# Designing a minibinder against an MftR C-terminal domain

A phenylalanine on one of the target's helices offers an aromatic ring for a binder to rest against, at a site that also includes small nonpolar residues and several arginines. The target is an MftR C-terminal domain-containing protein from Sinosporangium siamense, and the binder is a 75-residue helical miniprotein. All structures and binding effects here are model predictions, so experiments could tell a different story.

Target sequence: MVGLLLVLGRDRFPPLIEALAAQPPGAPTTVLHGAFREAFAALSAKEIAAGHEREVFAATVPELLVANLRRSPDLIGEVCAIVADRAGCAEDDPRIRNAVGAVLGVVAMVWAQWARNSRLDGPAEIDKALAHLESGLSL

Starting binder: MSSKKRKKAKKEMKELLKILKDLAKERKEKGLSSDLVEWLIEELKDEFEEVDDDDIEEYIKLAKKATKKLVEFLQ

Backbone model:
């Protein structure tokens, strides 16, 4: 659902930050894709299921999603800083914010589909969607 | 004034967190996952530290609703 940082949960956000910092220099969407792939590879099936359960629960209390979004700017700022570094850009470059926003938006949409259909392989669907974004969203 | 509102809210938040902590303990003792309850505890604590005095009563209403919904979700 909405609340993009719920995908990994609070306990799993440091692994995403570490994965971002470990990425080779490159285009923002490639850096972000690699980081999500590495972060999901580090999670057990139980940890992935726990994150899915949080998203399903959070959907029943929309006010939680709003409160979570209010804290998101600090976390998104940290992501933007690392991605800008990996891309060789200034931290406040609007193209970095746009790229991060696009990636997180795609992830959020796939995560929401996964919350409504638990038979999907959420991480695999995210990986495919980020590859599609990387290709320039060709149809 | 605002000090009284924040004092009352702190007391109410402490009571809610105790309910959630007891629930997490009970689930662990039964061999059930406590991850969702522990996650909500941390979310409510972190947001409470950021809420302005003007919004604190509305926030406590949110915290009570979220706690009730979690109990229902886990049944």
């Amino acid at each position: 659902m909405v609340g993009l940082l719920l995908v990994l949960g609070r306990d799993r956000f440091p692994p995403l930050i570490e994965a971002l910092a470990a990425q080779p220099p490159g285009a923002p969407t490639t850096v972000l894709h690699g980081a999500f792939r590495e972060a999901f590879a580090a999670l057990s099936a139980k940890e992935i299921a726990a994150g899915h359960e949080r998203e399903v629960f959070a959907a029943t209390v929309p006010e939680l999603l709003v409160a979570n979004l209010r804290r998101s700017p600090d976390l998104i700022g940290e992501v933007c800083a690392i991605v800008a570094d990996r891309a060789g850009c200034a931290e406040d470059d609007p193209r970095i914010r746009n790229a991060v926003g696009a990636v997180l938006g795609v992830v959020a949409m796939v995560w929401a589909q996964w919350a409504r259909n638990s038979r999907l392989d959420g991480p695999a669907e995210i990986d495919k969607a980020l590859a599609h974004l990387e290709s320039g969203l060709s149809l | 004034m605002s000090s009284k509102k924040r004092k009352k809210a702190k007391k109410e938040m402490k009571e809610l967190l105790k309910i959630l902590k007891d629930l997490a303990k009970e689930r662990k003792e039964k061999g059930l996952s406590s991850d969702l309850v522990e996650w909500l505890i941390e979310e409510l604590k972190d947001e409470f530290e950021e809420v302005d005095d003007d919004d604190i009563e509305e926030y406590i209403k949110l915290a009570k609703k979220a706690t009730k919904k979690l109990v229902e979700f886990l049944q």

The starting binder touches the target through its second and third helices. Its Leu36, Trp39, Leu70 and Phe73 gather around that ring, target Phe57. Binder Asp46, Glu47 and Lys65 form salt bridges with target Arg10, Arg71 and Glu63, respectively. Each variant is built on and compared with the baseline, the best design up to that point, and all mutations are in the binder.

## 1. Positions 35 and 70

Asparagine in place of Asp35, with valine in place of Leu70, is predicted to be neutral. Asp35 has no stable partner, and the asparagine only grazes target Ala50. Valine still reaches target Phe57, which binder Lys69 now also touches, so a shorter nonpolar side chain seems adequate here. The baseline stays.

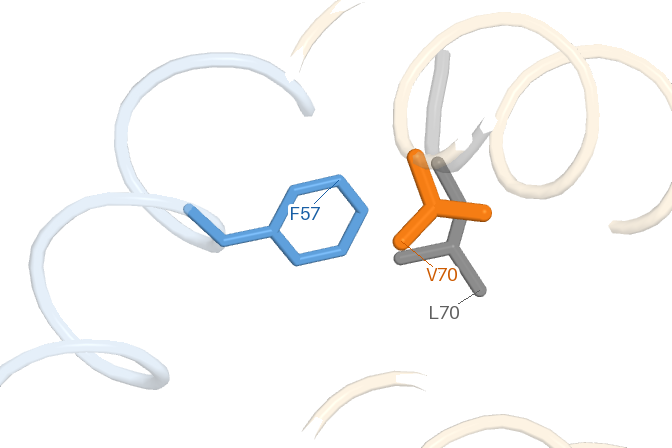
Valine in place of binder Leu70 beside target Phe57, with the old side chain in gray, the new one in orange and the target in blue. Throughout, dashed lines are the polar contacts of just the one model drawn; the text follows the consensus of the predictions, so the two can differ.

## 2. Positions 40 and 62

With lysine in place of both Leu40 and Leu62, the variant underperforms badly in silico and yields no reliable complex. Leu62 ordinarily lies against target Glu63, while Leu40 has no consistent target contact. Lysine might seem a good match for a glutamate, but either new charge could disrupt nonpolar packing, at the interface or within the binder.

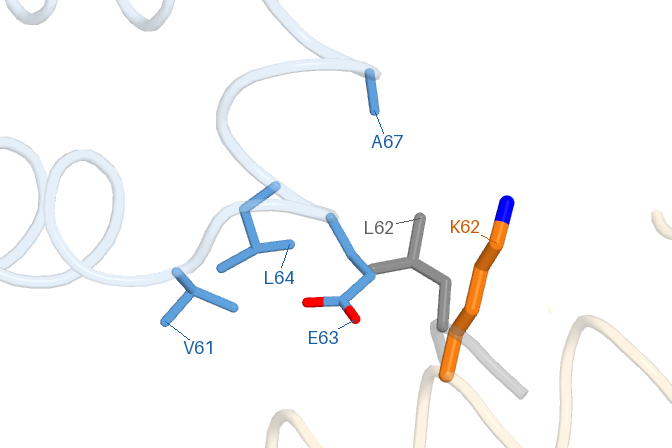
Lysine in place of binder Leu62, with target Val61, Glu63, Leu64 and Ala67.

## 3. Position 70

Arginine in place of Leu70 is predicted to diminish binding sharply. The leucine rests on target Phe57, whereas the arginine variant cannot be placed on the target with any certainty. A long, charged side chain is probably hard to accommodate beside this ring.

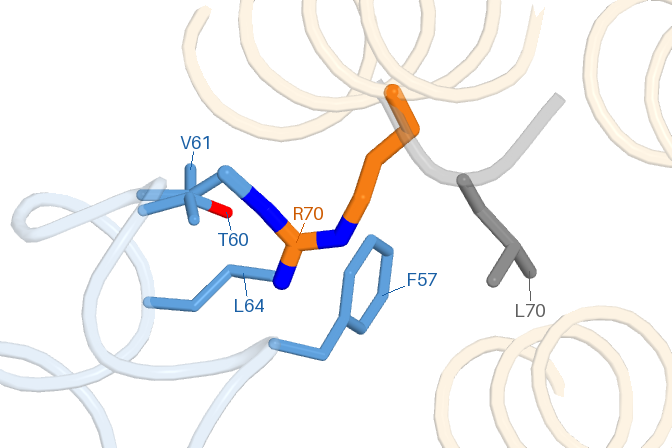
Arginine in place of binder Leu70, with target Phe57, Thr60, Val61 and Leu64.

## 4. Positions 35, 36, 62 and 70

This variant has serine in place of Asp35, methionine in place of Leu36, arginine in place of Leu62 and glutamine in place of Leu70. It is a far poorer predicted binder, with no dependable binding geometry. In the baseline, Leu36 touches target Glu53, Arg54 and Phe57, Leu62 touches Glu63, and Leu70 touches Phe57. With all these leucines changed together, the cause cannot be singled out.

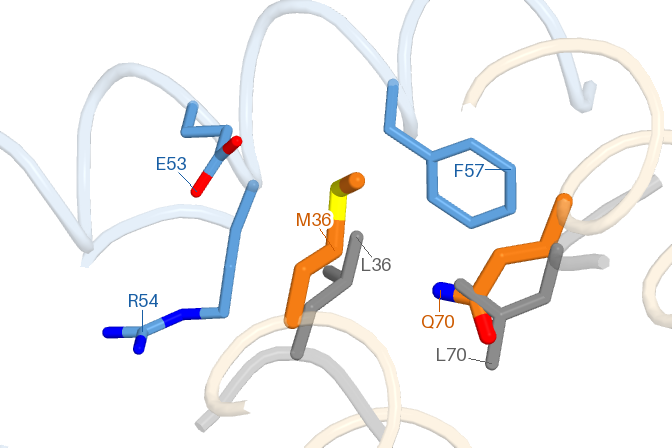
Methionine in place of binder Leu36 and glutamine in place of Leu70, with target Glu53, Arg54 and Phe57.

## 5. Positions 35 and 70

Proline in place of Asp35 and alanine in place of Leu70 leave predicted binding essentially unchanged, and neither is kept. Proline gains a contact with target Ala50. Even alanine stays in touch with target Phe57, again joined by binder Lys69, which suggests that position 70 needs little bulk.

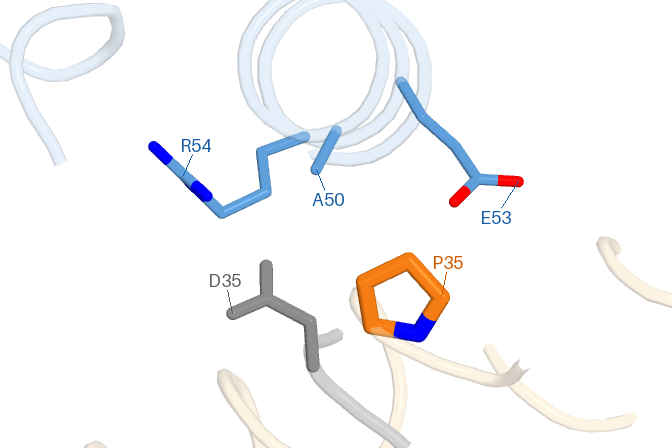
Proline in place of binder Asp35, with target Ala50, Glu53 and Arg54.

## 6. Positions 36, 42, 46 and 65

Glutamine in place of Leu36, aspartate in place of Glu42, glutamate in place of Asp46 and arginine in place of Lys65 are together predicted to be strongly deleterious. No trustworthy complex emerges. The last three swaps preserve charge, so Asp46's link to target Arg10 and Lys65's to target Glu63 could in principle survive. A polar amide against target Phe57 at position 36 is the likelier problem, though it is not tested alone.

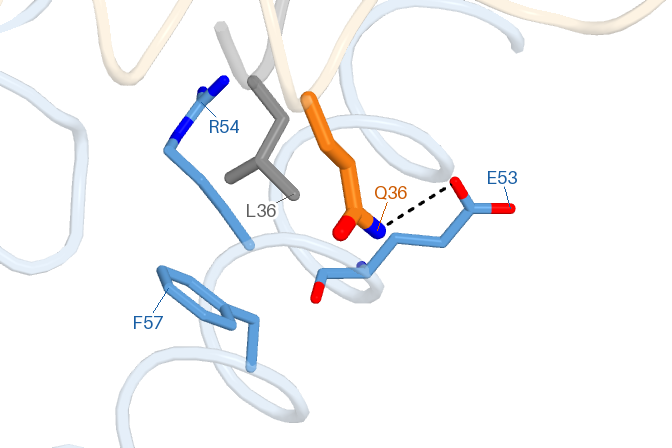
Glutamine in place of binder Leu36, with target Glu53, Arg54 and Phe57.

## 7. Positions 36 and 66

A variant with tyrosine in place of Leu36 and histidine in place of Ala66 underperforms by a wide margin in silico. Its position on the target is uncertain. Ala66 only skims target Phe57 and Val61, while Leu36 fits against Phe57 and its neighbors, so either new ring may crowd this patch. The starting design remains the baseline.

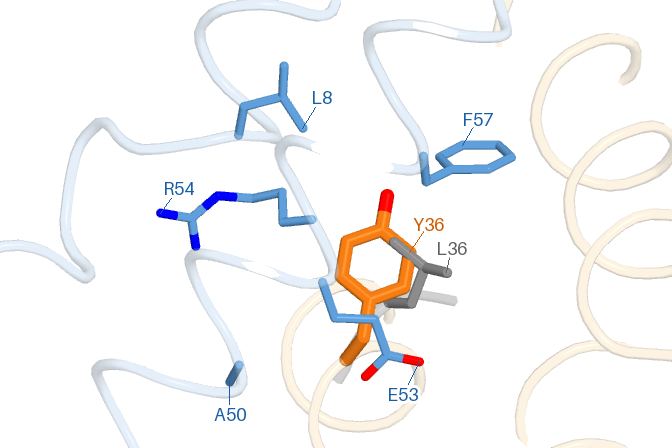
Tyrosine in place of binder Leu36, with target Leu8, Ala50, Glu53, Arg54 and Phe57.

## 8. Position 47

Isoleucine in place of Glu47 is predicted to boost binding. The glutamate's salt bridge to target Arg71 gives way to nonpolar contact with target Ala67, and binder Glu50 now leans on Arg71. Exposed salt bridges often contribute little because water competes for both charges, so covering the alanine is plausibly the better trade. This variant becomes the baseline.

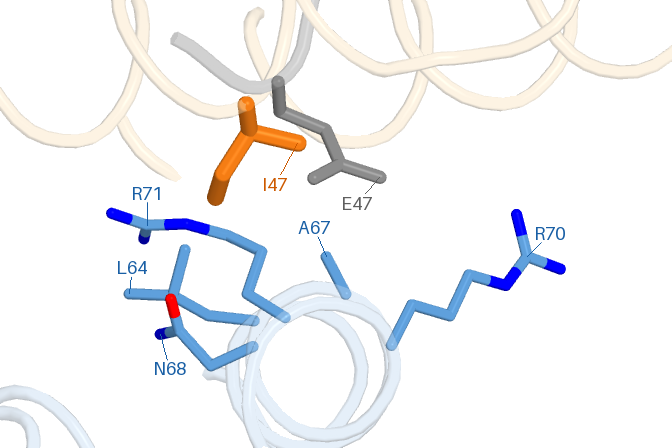
Isoleucine in place of binder Glu47, with target Leu64, Ala67, Asn68, Arg70 and Arg71.

## 9. Positions 43 and 50

Leucine in place of both Glu43 and Glu50 gives a better predicted binder. Both glutamates pair with target Arg71 in the baseline. Leu43 instead lies against target Leu64 and Arg71, and Leu50 against target Arg70 and Arg71. Arginine has a hydrocarbon stem that suits leucine, and the likely benefit is a continuous nonpolar strip with Ile47.

Binder Ile47 also reaches target Asn68, Val51 reaches target Arg70, and Asp35 forms a salt bridge with target Arg54. Binder Leu40 and Lys65 lose their packing on target Phe57 and Glu63, respectively. Both leucines are carried forward.

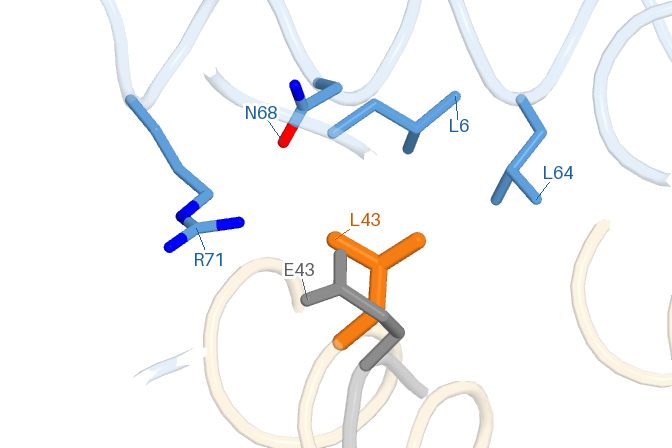
Leucine in place of binder Glu43, with target Leu6, Leu64, Asn68 and Arg71.

## 10. Positions 46 and 65

The combination of glutamate in place of Asp46 and isoleucine in place of Lys65 is predicted to be neutral. Like the aspartate, glutamate bridges target Arg10 and Arg71. Isoleucine gives up the salt bridge to target Glu63, while binder Lys69 gains a hydrogen bond to the backbone of target Thr60 and Tyr59 meets target Ala67. The lost bridge may be dispensable or simply offset. The baseline is unchanged.

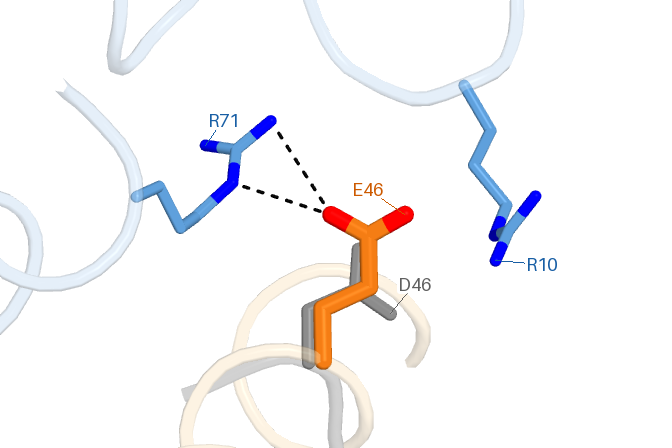
Glutamate in place of binder Asp46, with target Arg10 and Arg71.

## 11. Position 42

Glutamine in place of Glu42 makes no real difference in silico. The glutamate has no lasting target contact, and the glutamine settles against target Arg10. That added contact apparently counts for little, and the mutation is not retained.

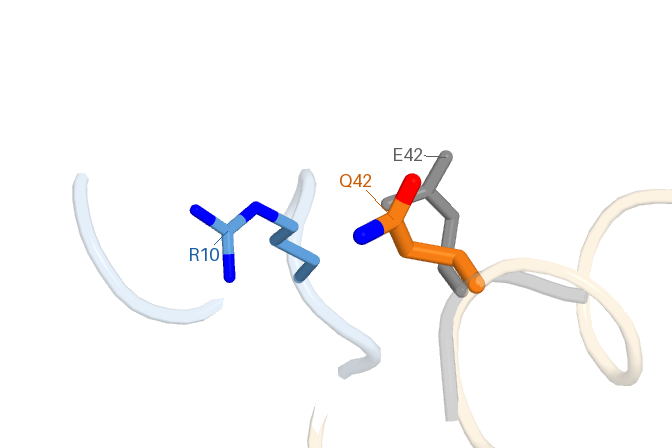
Glutamine in place of binder Glu42, with target Arg10.

## 12. Positions 43, 50, 70 and 75

Glutamine in place of Leu43, aspartate in place of Leu50, methionine in place of Leu70 and asparagine in place of Gln75 are jointly predicted to diminish binding. Gln43 hydrogen-bonds to target Asn68 and Asp50 pairs with target Arg71, replacing the leucines' packing. Binder Asp35 and Asp46 lose their salt bridges to target Arg54 and Arg71, respectively. Met70 keeps the contact with target Phe57, and position 75 stays clear of the target, so breaking up the nonpolar strip is the probable cause.

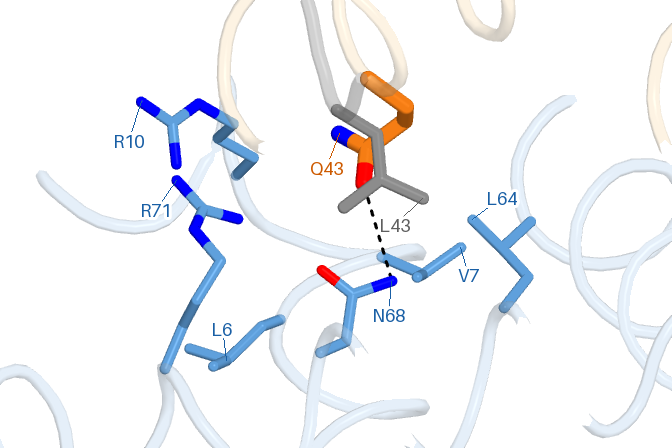
Glutamine in place of binder Leu43, with target Leu6, Val7, Arg10, Leu64, Asn68 and Arg71.

## 13. Position 70

On its own, glutamine in place of Leu70 is predicted to be neutral. It lies against target Phe57 as leucine does, and binder Leu40 regains contact with the ring. An uncharged polar group is thus tolerated on this baseline, hinting that variant 4 suffers from its other mutations. Leucine stays.

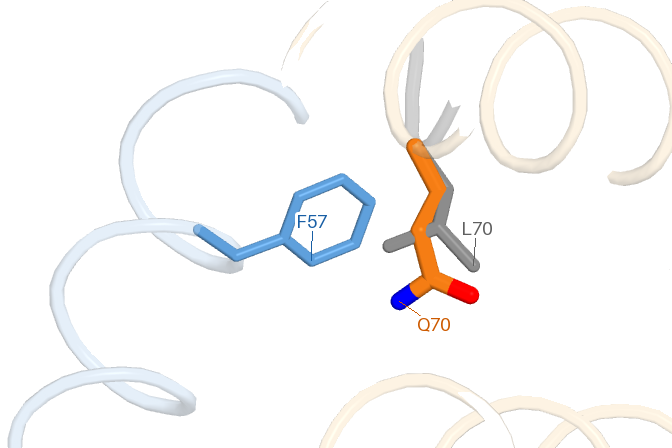
Glutamine in place of binder Leu70, with target Phe57.

## 14. Positions 43 and 46

Arginine in place of Leu43, with asparagine in place of Asp46, makes a poorer predicted binder. The arginine trades packing on target Leu64 and Arg71 for a hydrogen bond to target Asn68. Asn46 loses the salt bridges to target Arg10 and Arg71 and merely brushes Arg10. Binder Asp55 picks up target Arg71, but Leu50 and Val51 leave target Arg70. Adding positive charge and removing negative charge probably both sit badly among these arginines.

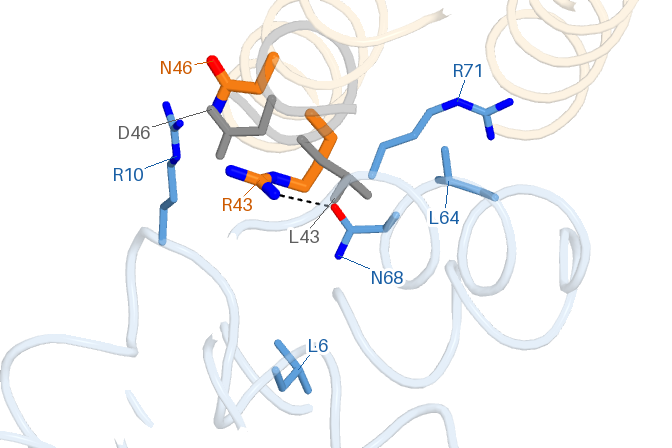
Arginine in place of binder Leu43 and asparagine in place of Asp46, with target Leu6, Arg10, Leu64, Asn68 and Arg71.

## 15. Positions 6, 34, 71 and 73

With lysine in place of Arg6, threonine in place of Ser34 and isoleucine in place of both Val71 and Phe73, the variant outperforms the baseline in silico. Of these positions, only 73 steadily touches the target: isoleucine keeps target Phe57 but lets go of Glu53 and Val56. Binder Leu40, Glu42 and Tyr59 gain contacts with target Phe57, Arg10 and Ala67, respectively. The helices may seat better, but the contacts do not reveal which mutation helps. All four enter the baseline.

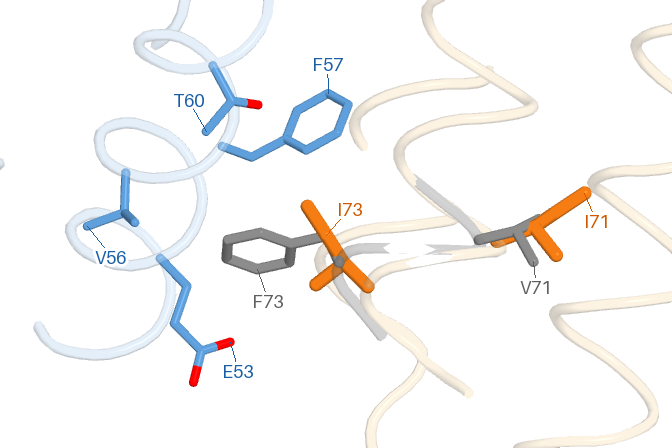
Isoleucine in place of binder Phe73 and Val71, with target Glu53, Val56, Phe57 and Thr60.

## 16. Positions 46 and 50

Glutamine in place of Asp46 plus alanine in place of Leu50 is predicted to be highly deleterious. Glutamine hydrogen-bonds to target Arg71 but cannot form the aspartate's salt bridges with Arg10 and Arg71. Alanine still touches target Arg71 but falls short of Arg70. Binder Val51 also loses target Arg70, and Glu42 loses target Arg10. Lost charge pairing and lost packing may both contribute, and the baseline stands.

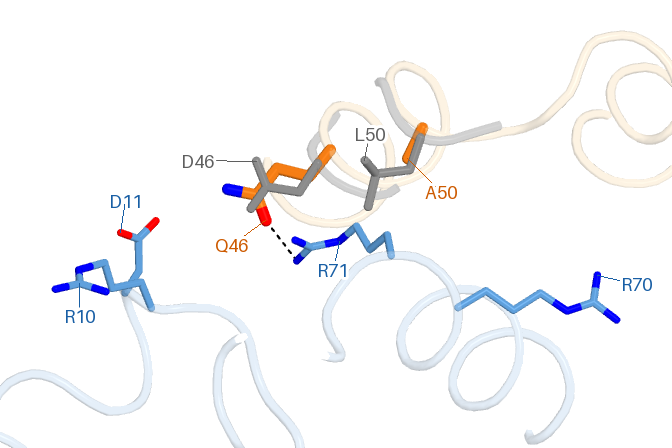
Glutamine in place of binder Asp46 and alanine in place of Leu50, with target Arg10, Asp11, Arg70 and Arg71.

## The resulting design

Variant 15 is the best overall, a far better predicted binder than the starting design, with a confidently modelled interface. It carries Lys6, Thr34, Leu43, Ile47, Leu50, Ile71 and Ile73.

Final binder: MSSKKKKKAKKEMKELLKILKDLAKERKEKGLSTDLVEWLIELLKDIFELVDDDDIEEYIKLAKKATKKLIEILQ

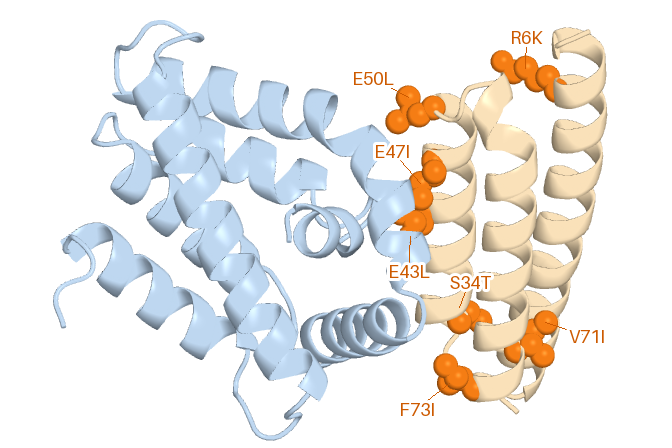
The final complex, with the target in pale blue, the binder in pale orange and side chains that differ from the start as orange spheres.

## What this target wants

The predictions favor nonpolar cover over two neighboring patches. Target Phe57 is surrounded by binder Leu36, Trp39, Leu40, Lys69, Leu70 and Ile73, with Trp39 also hydrogen-bonding to the backbone of target Val7. Target Leu64, Ala67, Arg70 and Arg71 suit leucine or isoleucine at binder positions 43, 47 and 50, even though the arginines seem to invite acids.

A negative charge appears to belong at binder position 46, where aspartate or glutamate bridges target Arg10 and Arg71. Variants with an amide there underperform, although each carries a second mutation. Binder positions 35, 42 and 65 look more forgiving, and position 70 accepts alanine, valine or glutamine.

The predictions disfavor arginine at binder position 70 and, on evidence from combined mutations, polar residues at 43 and 50, positive charge at 62, bulk at 66 and any of the tested replacements for Leu36.